# Side-chain replacements in a minibinder against a DUF192 domain-containing protein

The target was a DUF192 domain-containing protein from a viral metagenome.

Target sequence: MSAVKDGDKYTLRVGKGSRTTFQVKLAVSDEVKIRGLSGRRHMPWNEGLLFLYDSMAVQSMWMVDMMFALDIVWLNDWFEIVHITYNTPPCTTKPNCVSYDSKYKVKYAIEMNAGAAEDHGFTIGKTLYVII

Starting binder sequence: NFFKELEKVFEEFGFEELKEILEEAKEEIKKYAKDPKDLPKIFFSLISEIQKVLGDEDKEKLEEFFERLQELLNKFVRSLNQ

This is the structural model for those sequences.
Amino acid sequence: MSAVKDGDKYTLRVGKGSRTTFQVKLAVSDEVKIRGLSGRRHMPWNEGLLFLYDSMAVQSMWMVDMMFALDIVWLNDWFEIVHITYNTPPCTTKPNCVSYDSKYKVKYAIEMNAGAAEDHGFTIGKTLYVII
Amino acid sequence: NFFKELEKVFEEFGFEELKEILEEAKEEIKKYAKDPKDLPKIFFSLISEIQKVLGDEDKEKLEEFFERLQELLNKFVRSLNQ
Repeated sequence: MSAVKDGDKYTLRVGKGSRTTFQVKLAVSDEVKIRGLSGRRHMPWNEGLLFLYDSMAVQSMWMVDMMFALDIVWLNDWFEIVHITYNTPPCTTKPNCVSYDSKYKVKYAIEMNAGAAEDHGFTIGKTLYVII
Repeated sequence: NFFKELEKVFEEFGFEELKEILEEAKEEIKKYAKDPKDLPKIFFSLISEIQKVLGDEDKEKLEEFFERLQELLNKFVRSLNQ
């Protein structure tokens, strides 16, 4: 089977049986996961960056060199939402930027525009489904 | 027991084109059953391979198939964590 790679696109269904979908691009390599969305001026409202972590662990993110605020949806290894960090402002005071942690062990995270998590119905306890 | 359930899901949907993909998936899952950190990558790869073979015909059937596969894999992953 082909290996997954950075930038591969998938559609997520937000909750079993839901008609709500959300677009993601994968971040698999350490380089892309570290860079994230830093330096990016904007992103479509229905699009996010899906981080695939190597291990099930408490993970952290910071907003260094971000140009817009984010919501972060944190997922365990069966795609259940375990935590959501809302409205993380950009940070330009590296190395003093605040880190936001997942609170629980996670295998994935999705970065999206601040407000998009609520707008697309991401809520703790929902399972996301990869459909395309 | 998981592999029998996996075979049943593939048979239920009847995609003859996917026989090789099913066998490859079984081998990849066996390889990583002792080290489950790679299972999410296997799932994403599986979705991509199926899409390449079947394309977008019968989109609703494919979406149901992917949901059934993910439900089965999630059950498997939960059993490894318990």

All structures and effects on binding described here came from computational prediction, not from laboratory measurement.

## Contacts along binder helices 2 to 4

The first variant combined F44L and I47M in helix 3 and performed about as well in silico as the starting design, the initial running best. Binder Phe44 had lain against target Tyr10, Leu26, Leu50, Leu52, Phe79 and Val130. Leucine kept only the packing and backbone hydrogen bond with Tyr10, while Met47 touched target Val130 where Ile47 had touched Tyr10. The contacts did not explain why so much lost packing was tolerated. Neither replacement was kept.

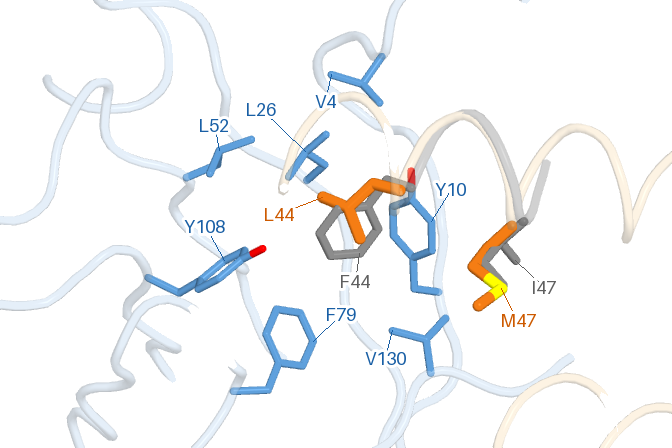
F44L and I47M near target Tyr10, Leu52, Phe79 and Val130, with old side chains in gray, new ones in orange and target residues in blue. Here and below, any dashes link polar atoms that lie close in one sampled model; a bond that most other predictions lack is treated as absent in the text.

E28D, in helix 2, left performance in silico essentially unchanged. The shorter aspartate rested against target Met1 just as the glutamate had, suggesting that either acidic side chain had enough reach. The starting design remained the running best.

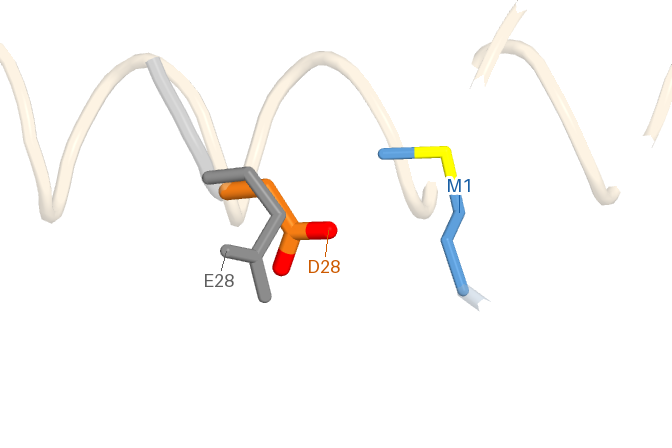
E28D beside target Met1.

With N74Y in helix 4, the binder roughly matched the running best in silico. Binder Asn74 had packed against target Trp78 and hydrogen-bonded to its backbone. Tyrosine gave up that bond but touched both Trp78 and Phe79, and hydrogen bonds from binder Glu49 and Lys52 to target Ser2 were also lost. Added aromatic contact may have offset the polar losses. Asn74 was retained.

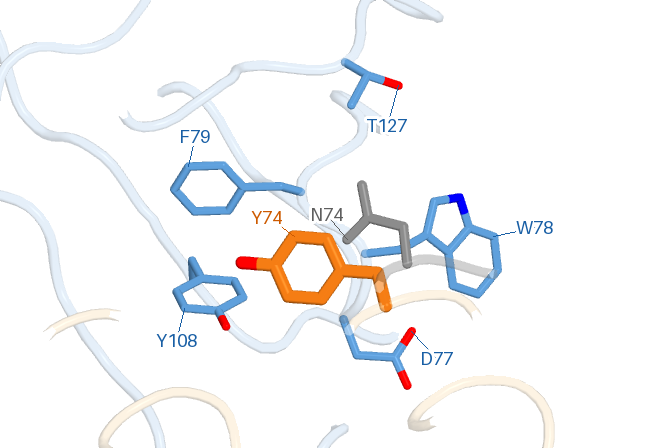
N74Y near target Asp77, Trp78 and Phe79.

The pairing of K37I and F44V in helix 3 underperformed the running best by a wide margin in silico and was discarded. No reliable bound arrangement was predicted, so new contacts could not be assigned. Binder Lys37 had only grazed target Asp54 and Lys107, whereas Phe44 had covered a broad hydrophobic patch. A short, β-branched valine may have served that patch less well than leucine, but its effect could not be separated from that of Ile37.

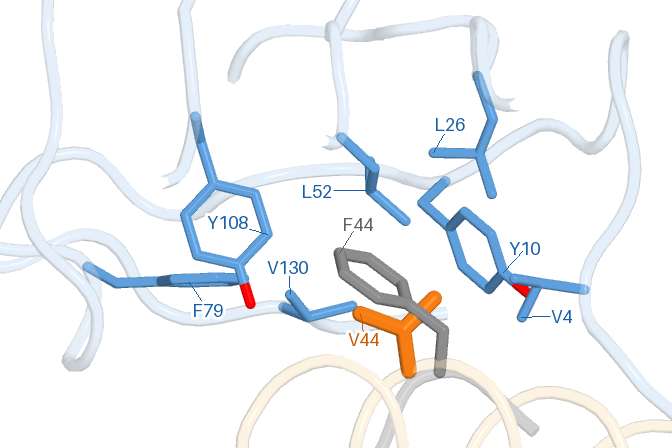
F44V near target Tyr10, Leu26, Leu52, Phe79 and Val130.

A variant carrying K37N and Q70Y also underperformed severely in silico, again without a dependable model of the complex. Binder Gln70, in helix 4, had hydrogen-bonded to the backbone of target Leu128 and Val130 and leaned on Tyr129. An amide can both donate and accept hydrogen bonds at a strand edge, an arrangement that tyrosine would struggle to copy. However, this variant and the previous one both removed Lys37, which could also have been responsible. Both replacements were dropped.

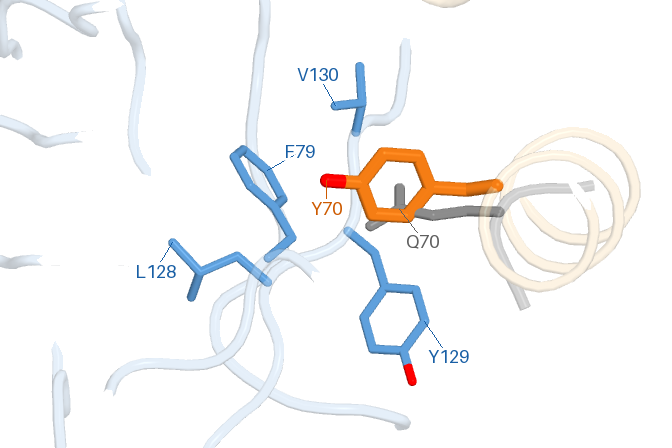
Q70Y near target Phe79, Leu128, Tyr129 and Val130.

Together, K41P and F43Y in helix 3 made no appreciable difference in silico. Binder position 41 exchanged target Val4 for Leu52, and the ring at position 43 exchanged Val130 for Phe79. Binder Ile47 picked up Val130, while Pro40 lost target Lys107 and Tyr108. Packing thus seemed to be redistributed without net benefit, and proline was perhaps tolerated because it lay near the start of the helix. The running best stood.

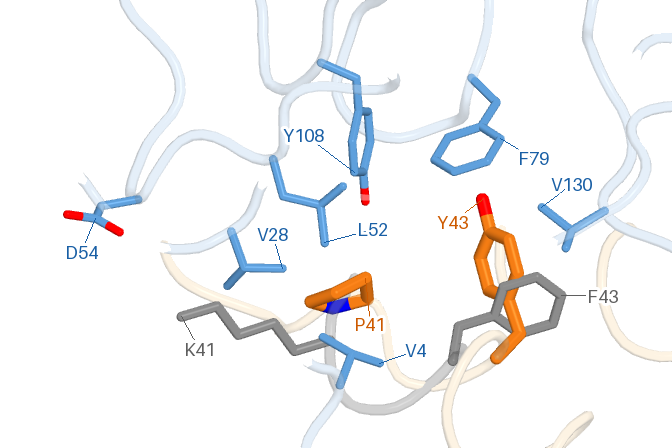
K41P and F43Y near target Val4, Leu52, Phe79 and Val130.

Introducing A25E in helix 2 with F43M in helix 3 gave a variant that underperformed in silico and was set aside. Binder Glu25 packed against target Met1 and hydrogen-bonded to its backbone, where alanine had hardly made contact. Met43, however, only brushed target Phe79, Tyr108 and Val130, and the hydrogen bonds from binder Phe44 and Ser48 to target Tyr10 disappeared. An aromatic ring at position 43 may have helped seat the helix, although neither replacement was tested alone.

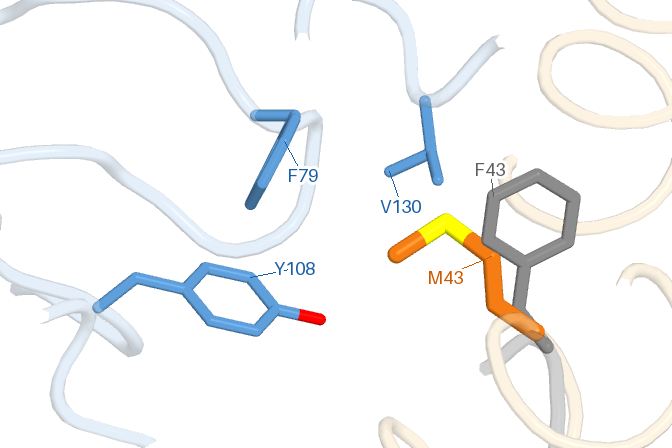
F43M near target Phe79, Tyr108 and Val130.

L46Y, a single replacement in helix 3, underperformed the running best in silico. Tyrosine contacted target Met1 as leucine had. Elsewhere, binder Ile47 gained target Val130 and binder Lys52 lost its hydrogen bond to target Ser2, but both shifts had also occurred in neutral variants. The contacts therefore offered no clear explanation. Leu46 stayed.

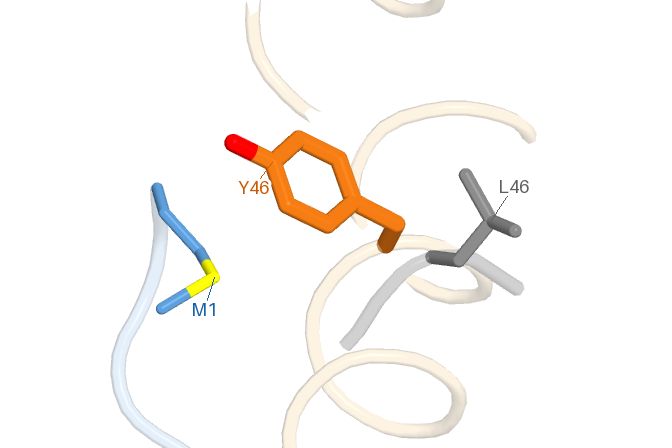
L46Y beside target Met1.

The combination of S45N and Q70M likewise underperformed in silico. In helix 3, Asn45 preserved the serine's hydrogen bond to the backbone of target Ser2, added one to the Val4 backbone and touched Ala3. Met70 packed against target Phe79, Tyr129 and Val130, but could not form the glutamine's hydrogen bonds to the strand. Binder Ser48 also lost its bond to target Tyr10. Either the missing bonds or the greater bulk at position 45 could have outweighed the gains, and neither replacement was kept.

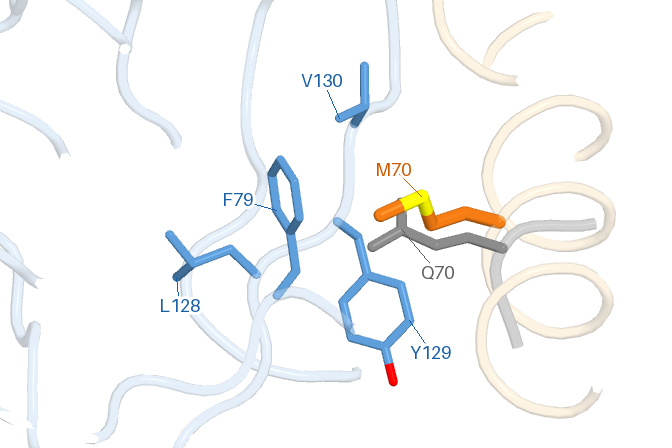
Q70M near target Phe79, Leu128, Tyr129 and Val130.

## The target strands and the surface around Phe79

With S48Q in helix 3 and E63A in helix 4, the binder outperformed the running best in silico. Ser48 had hydrogen-bonded to target Tyr10, and the longer glutamine kept this bond, packed against the ring and reached target Asp8 as well. Ala63 surrendered the glutamate's salt bridge with target Arg13 but still touched Ile131, while binder Ile47 gained contact with target Val130. The bridge was apparently dispensable, perhaps because binder Glu67 also paired with Arg13. The gain could not be assigned to either replacement, and both were carried forward in the new running best.

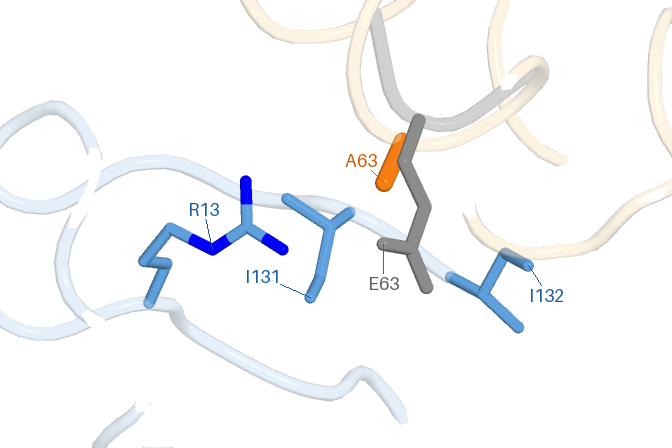
E63A near target Arg13, Ile131 and Ile132.

L73Y, in helix 4, outperformed that design by a large margin in silico and became the running best. Binder Leu73 had made no consistent contact with the target, whereas tyrosine reached target Phe79. Binder Glu67 also gained a hydrogen bond to the backbone of target Gly17, and a backbone hydrogen bond from binder Lys37 to target Lys107 was lost. The larger ring probably filled unused space beside Phe79, extending the hydrophobic interface while leaving the polar contacts of neighboring Asn74 intact.

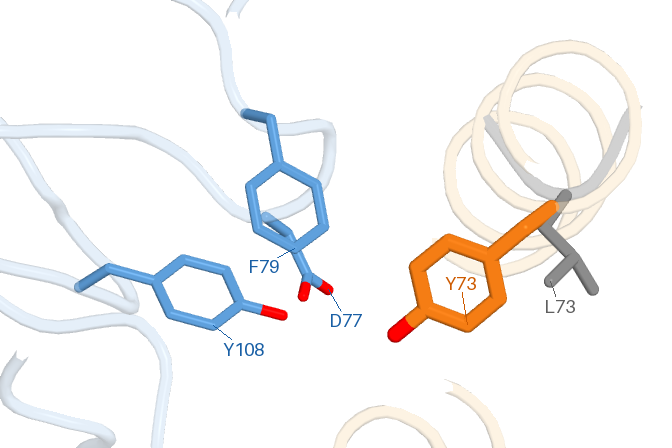
L73Y near target Asp77, Phe79 and Tyr108.

## Polar contacts around the hydrophobic center

E71A, also in helix 4, underperformed the running best in silico. Binder Glu71 had formed a salt bridge with target Lys16 and rested against Tyr129, and alanine maintained neither interaction. Unlike the glutamate at position 63, this one appeared to contribute to predicted binding, through its charge, its packing or both. It was retained.

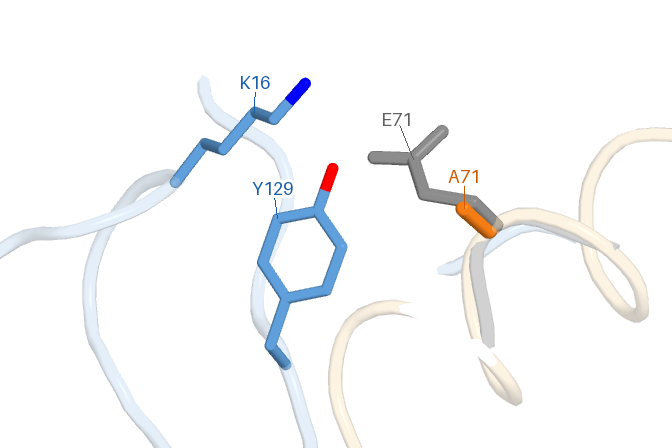
E71A near target Lys16 and Tyr129.

A variant joining the reversion Q48S to R78H in helix 4 was on a par with the running best in silico. Restored Ser48 lost the hydrogen bonds to target Asp8 and Tyr10 and scarcely touched the latter. Binder Arg78 had only packed against target Trp78, whereas histidine packed against and hydrogen-bonded to both Asp77 and Trp78. These changes may have canceled out, or Gln48 may have mattered less than its contacts implied. Gln48 and Arg78 stayed in place.

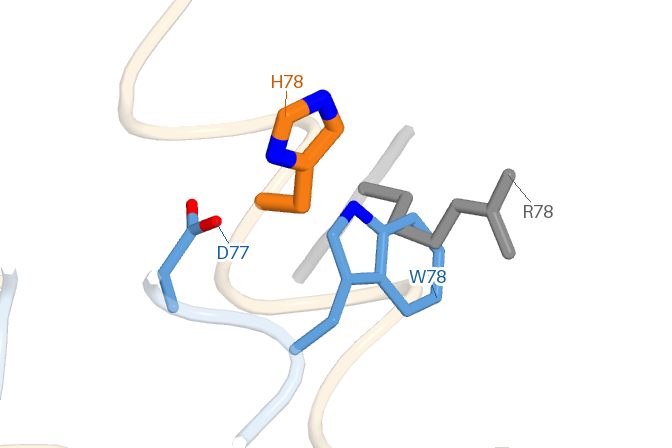
R78H near target Asp77 and Trp78.

S45A together with E71D neither outperformed nor underperformed the running best in silico. Binder Ala45 lacked the serine's hydrogen bond to the backbone of target Ser2 and made only glancing contacts nearby. Asp71 preserved the salt bridge with target Lys16 and the packing against Tyr129, to which it also hydrogen-bonded. The bond from Ser45 seemed expendable, unless the aspartate compensated for it. The pair was not adopted.

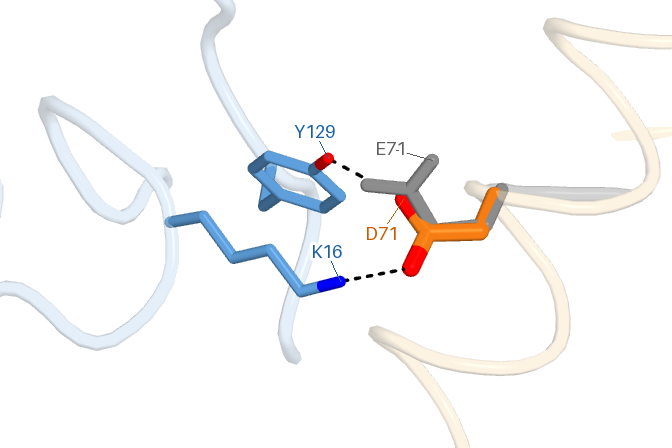
E71D near target Lys16 and Tyr129.

Tested alone, E71D again performed level with the running best in silico. The aspartate paired with target Lys16 as glutamate had, and once more packed against and hydrogen-bonded to Tyr129. Set against the alanine result, this suggested that position 71 benefited from a carboxylate of either length. It also implied that S45A had cost little. Glu71 remained.

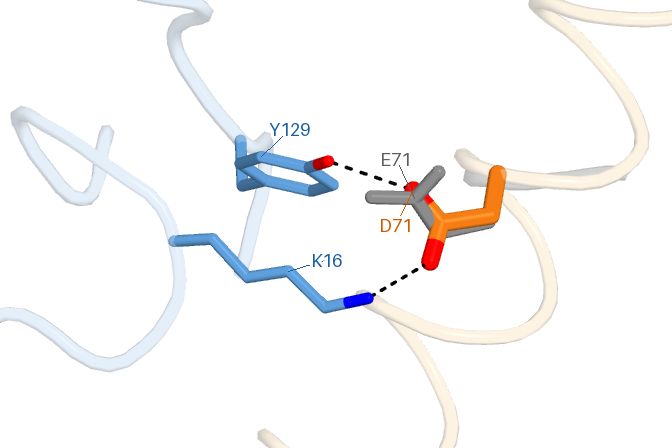
E71D, as a single replacement, near target Lys16 and Tyr129.

Combining E24Q in helix 2 with Q70D produced a variant that underperformed sharply in silico, and the binder was modeled in a different orientation. Binder Glu24 had packed against target Met1 and hydrogen-bonded to its backbone, but Gln24 was almost out of contact. Asp70 left the strand at target Leu128 and Val130, instead touching Met56 and forming a salt bridge with Lys107, close to the like-charged Asp77. Being shorter and unable to donate a hydrogen bond, aspartate plausibly failed to anchor the strand, though E24Q could have contributed. Both replacements were rejected.

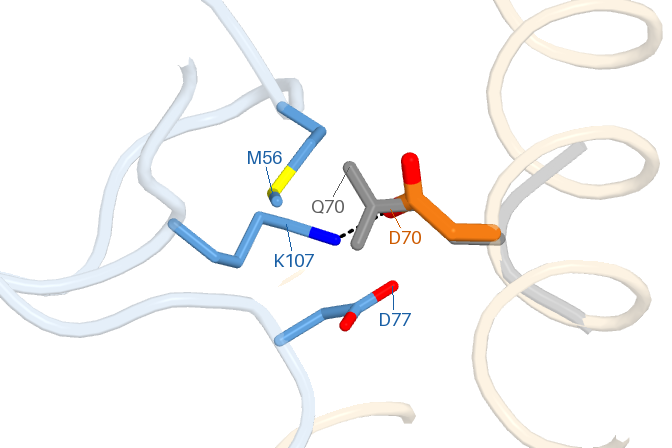
Q70D near target Met56, Asp77 and Lys107, with the old binder superimposed on the new pose.

S45D underperformed the running best in silico and was not kept. The aspartate touched target Met1 and hydrogen-bonded to Ser2, but no longer to its backbone as serine had. Since alanine had also lacked that bond without evident cost, the added charge or bulk was the likelier cause. Bulk would also fit the earlier variant containing Asn45.

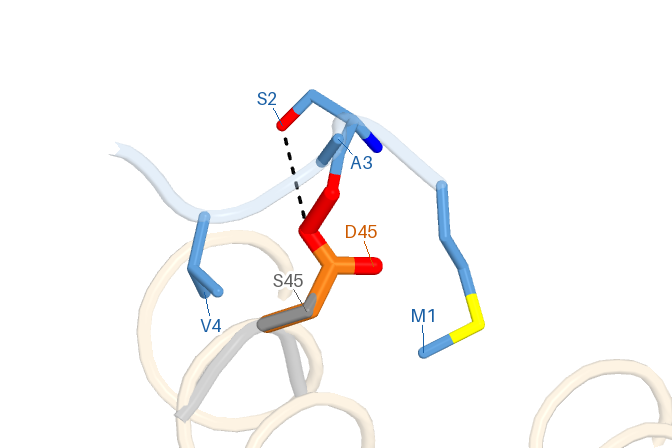
S45D near target Met1, Ser2, Ala3 and Val4.

## The interface as a whole

The best design overall carried S48Q, E63A and L73Y. It far outperformed the starting design in silico, and its interface was predicted with confidence.

Final binder sequence: NFFKELEKVFEEFGFEELKEILEEAKEEIKKYAKDPKDLPKIFFSLIQEIQKVLGDEDKEKLAEFFERLQELYNKFVRSLNQ

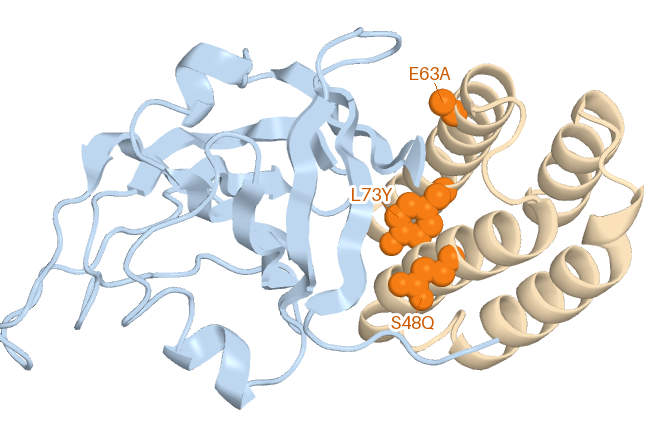
The final complex, with the target in pale blue, the binder in pale orange and the side chains that differ from the start as orange spheres.

The predictions favored aromatic coverage of the target's hydrophobic surface around Tyr10, Phe79 and Val130, supplied by binder Phe43, Phe44 and Tyr73 and supported by Ile47. Tyr73 gave the clearest gain from a single replacement. Position 43 accepted tyrosine and position 44 leucine, each in a paired variant, whereas pairs containing Met43 or Val44 fared worse.

Around this center, the predictions favored glutamine at binder position 70 to bond with the backbone of target Leu128 and Val130, and an acidic residue at 71 facing target Lys16. Near the target's N-terminus, they favored a small, uncharged residue at binder position 45 and leucine over tyrosine at 46. Gln48 and Ala63 were beneficial as a pair.

The replacements to avoid on this evidence were S45D, L46Y and E71A, each unfavorable alone. Replacing binder Gln70 or Lys37 also looked risky, since every variant that did so underperformed in silico, although each carried a second replacement.